Mutational analysis of a nanobody designed against N-formylglutamate amidohydrolase

The target is a bacterial N-formylglutamate amidohydrolase, possibly a single domain of it: MSARWVITCEHGGNDIPGAFAPMFYDAEAQRALDSHRGWDPGALELYHLLAPMADFSHAATVSRLLVELNRSLHHPELFSKFTGGLSDKEKALVLEKYYTPYRKKVESAIKQFIEEGHKVYHLSIHSFTPVLAGKVRNADIGLLYDPARQLEKDLCNYWKSIFQKLIPEVRLRFNYPYKGTDDGFTTYLRTQFTVHYAGIEFELNQEWANDQQANDIIYRSVKELKQLNI

Starting nanobody (both chains are numbered sequentially): EVQLVESGGGLVQAGGSLRLSCAASGFTIPGSLNTWYRQAPGKEREWVAAIRRRGSTYYADSVKGRFTISRDNSKNTVYLQMNSLKPEDTAVYYCNVERIRGNDDVIEYWGQGTQVTVSS

All structures and binding effects described here are predictions rather than measurements.

The first variant, Ile100→Tyr, alters a nanobody CDR3 residue that rests against target Arg171 and Arg173. With this mutation, binding is predicted to fall below that of the starting design. Tyrosine keeps Arg171 and hydrogen-bonds to the target's Leu172 backbone but loses Arg173, suggesting that the branched aliphatic side chain fits this strand better.

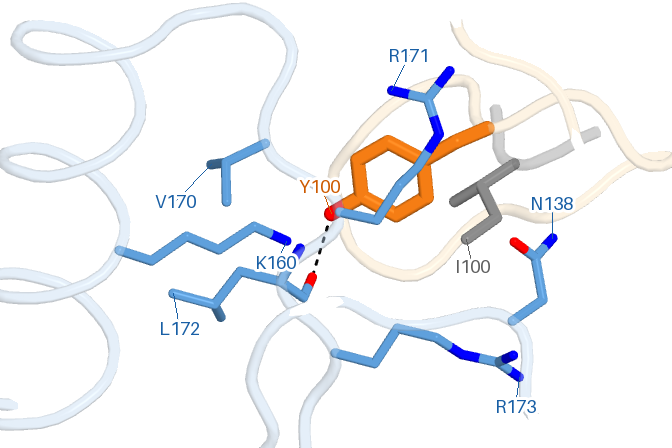
Ile100→Tyr near target Arg171, Leu172 and Arg173, with the old side chain gray, the new one orange and target residues blue. Dashes in these pictures mark polar contacts in a single prediction; only those that persist from model to model count as bonds in the text.

Asn103→Phe, also in CDR3, replaces a residue that hydrogen-bonds to Lys160 on a target helix. Predicted binding improves, and this variant becomes the current lead. The ring lies against Lys160, whose hydrocarbon stem may offer more than the exposed hydrogen bond did.

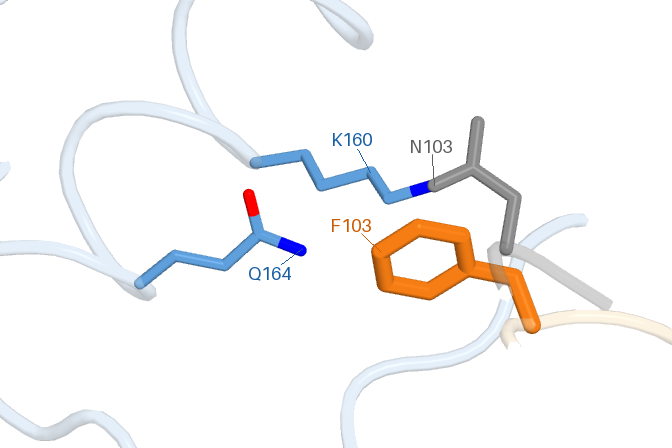
Asn103→Phe beside target Lys160 and Gln164.

Leu33→Tyr/Ile100→Phe changes both the CDR1 leucine touching target Val136 and Asn138 and the isoleucine against Arg171 and Arg173. The modelled complex seems more loosely bound than the current lead. Tyr33 trades Val136 for Arg171, and Phe100 loses Arg173, although nanobody Glu98 gains contact with Asn138. The two effects cannot be separated, but both aromatic residues tried at position 100 give up Arg173.

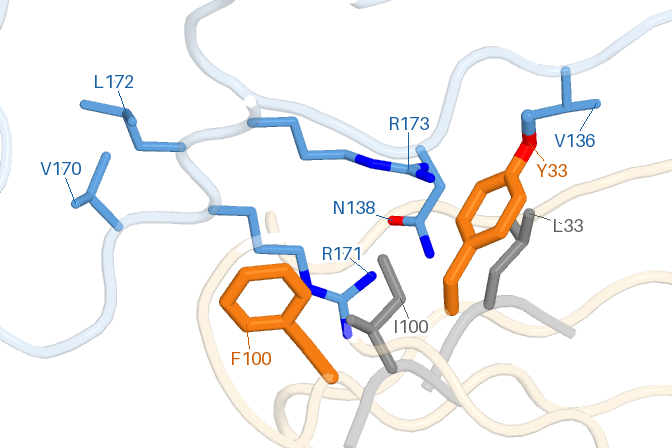
Leu33→Tyr/Ile100→Phe near target Val136, Asn138, Arg171 and Arg173.

Phe103→Gly removes the ring that leans on target Lys160. This variant is expected to bind worse than the current lead. Gly103 forms main-chain hydrogen bonds with target Leu172 and Phe174, but these apparently do not offset the lost side-chain contact and glycine's greater flexibility.

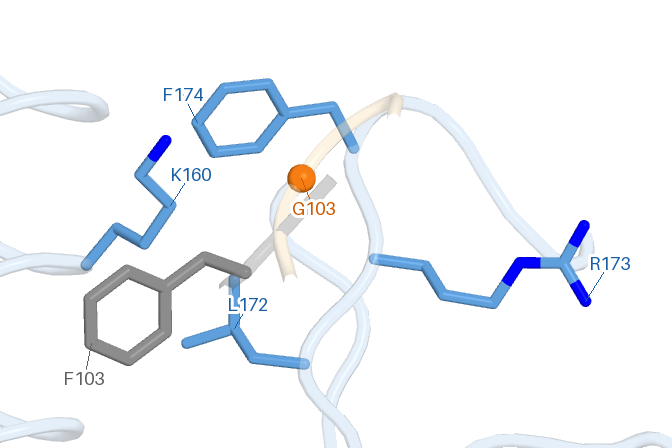
Phe103→Gly near target Lys160, Leu172 and Phe174, with the old binder superposed on the new pose.

Tyr58→Asn shortens a CDR2 residue that covers target Pro130 and Val131 and hydrogen-bonds to Glu207. Relative to the current lead, computed binding deteriorates sharply. No reliable binding pose emerges, so new contacts cannot be assigned. Asparagine is probably too short and polar to serve both the nonpolar loop and the carboxylate.

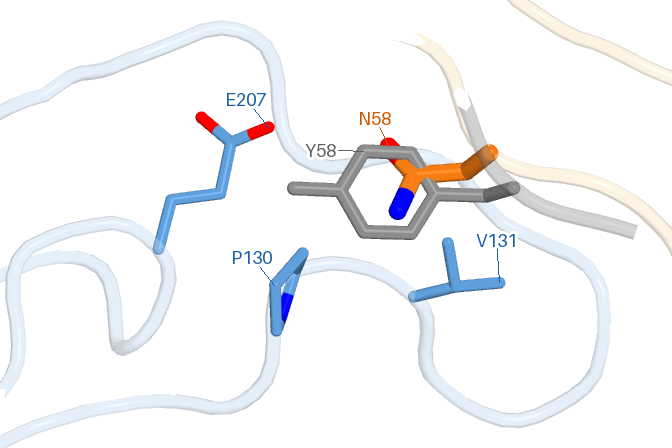
Tyr58→Asn with target Pro130, Val131 and Glu207.

Arg53→His affects a CDR2 residue that forms a salt bridge with target Asp140 and a hydrogen bond with the Glu169 backbone, while lying near the like-charged Arg171. Predicted binding is enhanced, and the variant becomes the current lead. Histidine hydrogen-bonds to Asp140 and rests against Arg171, plausibly relieving charge repulsion. Elsewhere, nanobody Arg54 gains a salt bridge to Glu169, and Glu98 loses its hydrogen bond to Asn138.

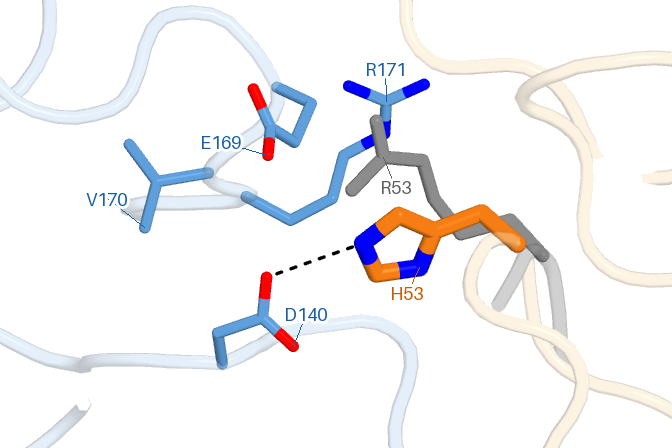
Arg53→His among target Asp140, Glu169 and Arg171.

Ser56→Tyr/Phe103→Ala replaces a CDR2 serine hydrogen-bonded to target Glu207 and the phenylalanine against Lys160. Computed binding improves, making this pair part of the current lead. Tyr56 lies along Glu207 and hydrogen-bonds to its backbone, while Ala103 settles against target Arg173 and Phe174, pairing main chains with the latter. Nanobody Arg52 gains contacts with Asn138 and Ala139, and Tyr58 with Val136, although the nanobody's Arg54 and Asp104 lose salt bridges to Glu169 and Arg173, respectively. A closer fit of both loops may be responsible, but neither mutation can be credited alone.

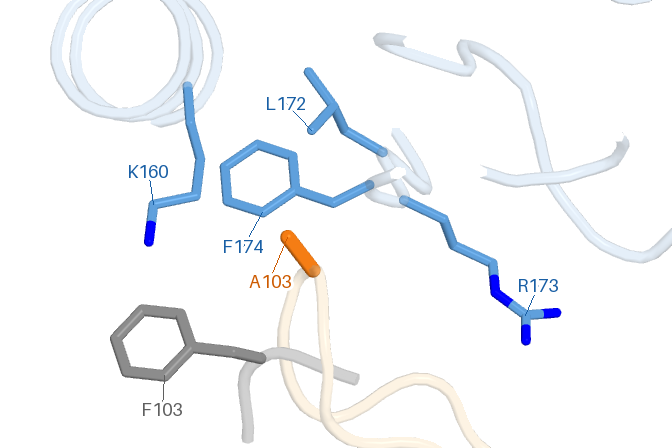
The Phe103→Ala mutation near target Lys160, Arg173 and Phe174.

Tyr58→Ile replaces the tyrosine that now spans target Pro130, Val131 and Val136 and bonds to Glu207. The modelled complex seems far more loosely bound than the current lead. Isoleucine retains only Val131, and nanobody Arg52 loses Val136, Asn138 and Ala139 contacts. Hydrophobicity alone appears insufficient without tyrosine's reach and hydroxyl.

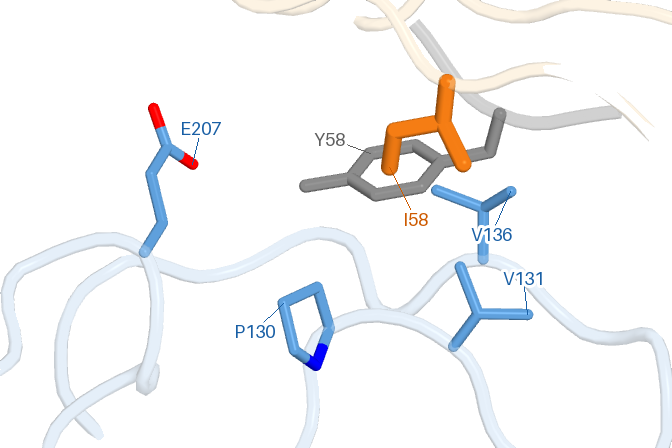
Tyr58→Ile with target Pro130, Val131, Val136 and Glu207.

Gly102→Ser adds a side chain to a CDR3 residue that only grazes target Leu172. The variant is expected to bind about equally well, and the current lead is retained. Serine makes no persistent target contact, consistent with a peripheral position.

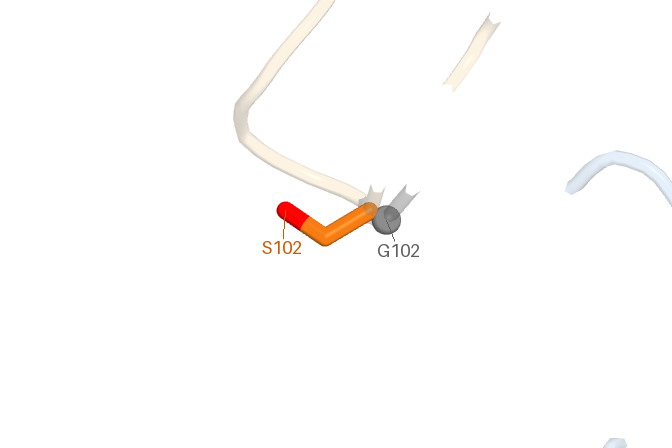
Gly102→Ser, with no target residue close enough to be drawn.

Tyr56→Thr removes the ring that lies along target Glu207 and bonds to its backbone. Relative to the current lead, predicted binding deteriorates. Threonine still touches Glu207 but lacks the hydrogen bond, probably because it is too short. Nanobody Arg52 also shifts against Glu207, losing its Asn138 hydrogen bond and side-by-side contact with Ala139, while Glu98 gains a backbone hydrogen bond involving Asn138.

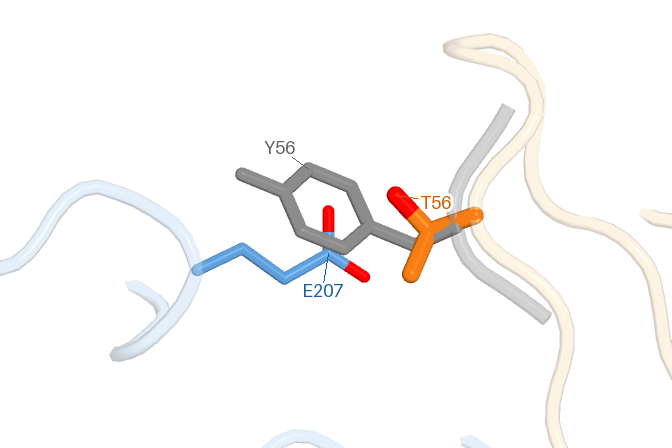
Tyr56→Thr beside target Glu207.

Tyr56→Lys/Ala103→Leu changes the tyrosine at target Glu207 and the alanine against Arg173 and Phe174. With both applied, binding is predicted to be weaker than for the current lead. Lysine touches Glu207 without forming a salt bridge or keeping the backbone bond. Leucine contacts Lys160 instead of the strand, and nanobody Arg52 shifts from Asn138 and Ala139 toward Arg137 and Glu207. Either mutation could account for the decline.

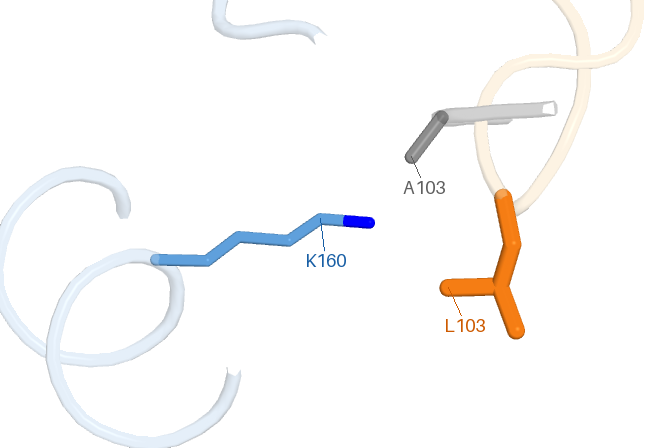
The Ala103→Leu mutation beside target Lys160, with the old binder superposed on the new pose.

Tyr58→Ala truncates the side chain linking target Pro130, Val131, Val136 and Glu207. Computed binding is greatly reduced from the current lead. Alanine only brushes the valines, nanobody Arg52 loses contacts with Asn138 and Ala139, and Tyr56 loses its bond to the Glu207 backbone. Tyr58 thus seems to brace the surrounding CDR2 interface.

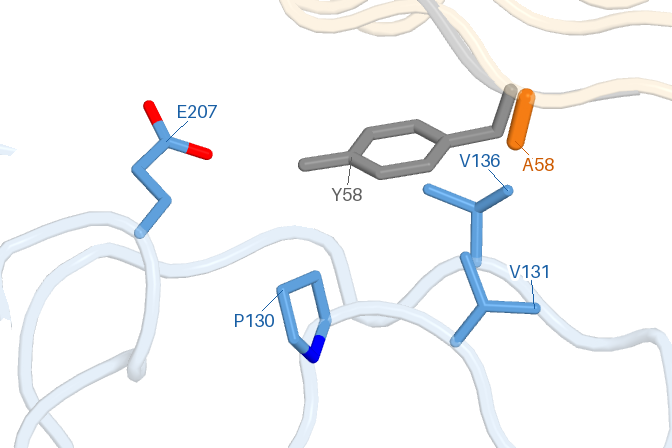
Tyr58→Ala with target Pro130, Val131, Val136 and Glu207.

Ala103→Trp enlarges the residue nestled against target Arg173 and Phe174. The modelled complex seems much more loosely bound than the current lead. Tryptophan contacts Lys160 and forfeits the main-chain bond to Phe174, while nanobody Val106 loses Arg173 and Tyr58 loses Val136. Like phenylalanine and leucine, it appears too bulky to sit against the strand. Alanine may balance close approach with a side-chain contact that glycine cannot supply.

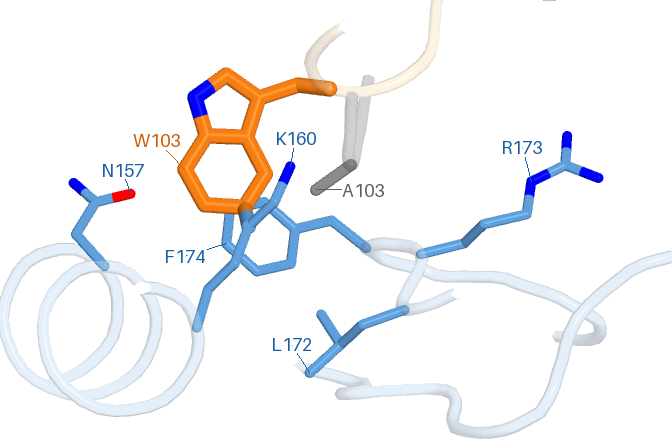
Ala103→Trp near target Lys160, Arg173 and Phe174.

Arg52→Lys alters a CDR2 residue that touches target Val136, hydrogen-bonds to Asn138 and the Ala139 backbone, and forms salt bridges with Asp140 and Glu207. This variant is expected to bind far worse than the current lead. Lysine keeps Val136 and Glu207 and bonds to the Arg137 backbone, but loses Asn138, Ala139 and Asp140. Its amine presumably cannot reproduce the network held by arginine's broad guanidinium group.

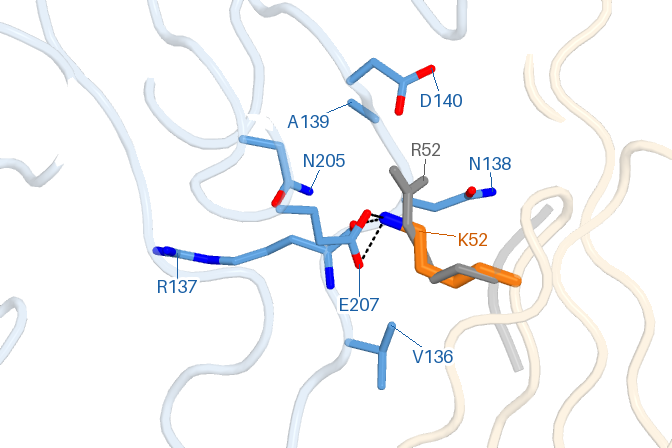
Arg52→Lys among target Val136, Arg137, Asn138, Ala139, Asp140 and Glu207.

The best design overall carries Arg53→His/Ser56→Tyr/Asn103→Ala. It has a confidently modelled interface and is predicted to bind far better than the starting nanobody.

Its sequence is: EVQLVESGGGLVQAGGSLRLSCAASGFTIPGSLNTWYRQAPGKEREWVAAIRHRGYTYYADSVKGRFTISRDNSKNTVYLQMNSLKPEDTAVYYCNVERIRGADDVIEYWGQGTQVTVSS

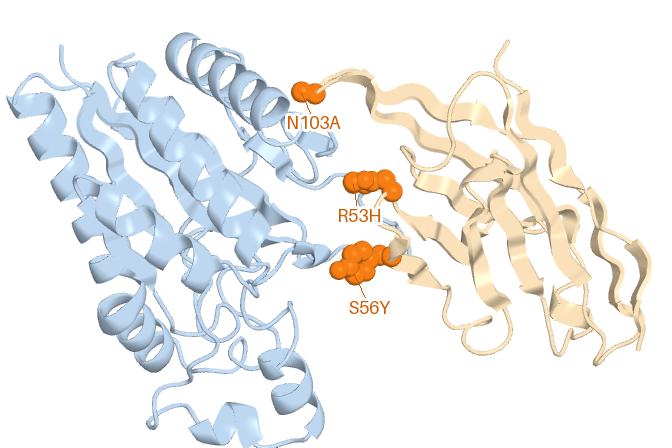
The final complex, with the target pale blue, the nanobody pale orange and side chains that differ from the start as orange spheres.

Against this target, the predictions favor an interface anchored by CDR2, with arginine at 52 to bridge target Asp140 and Glu207, and tyrosine at 58 to cover Pro130, Val131 and Val136 while reaching Glu207. They also favor histidine at 53 between Asp140 and Arg171, and tyrosine at 56 along Glu207. In CDR3, they prefer isoleucine at 100 against Arg171 and Arg173, and alanine at 103, at least alongside Tyr56, for main-chain pairing with Phe174. Position 102 tolerates glycine or serine. The predictions argue against lysine at 52, smaller residues at 58, threonine at 56, arginine at 53 beside target Arg171, aromatic residues at 100, and either glycine or tryptophan at 103.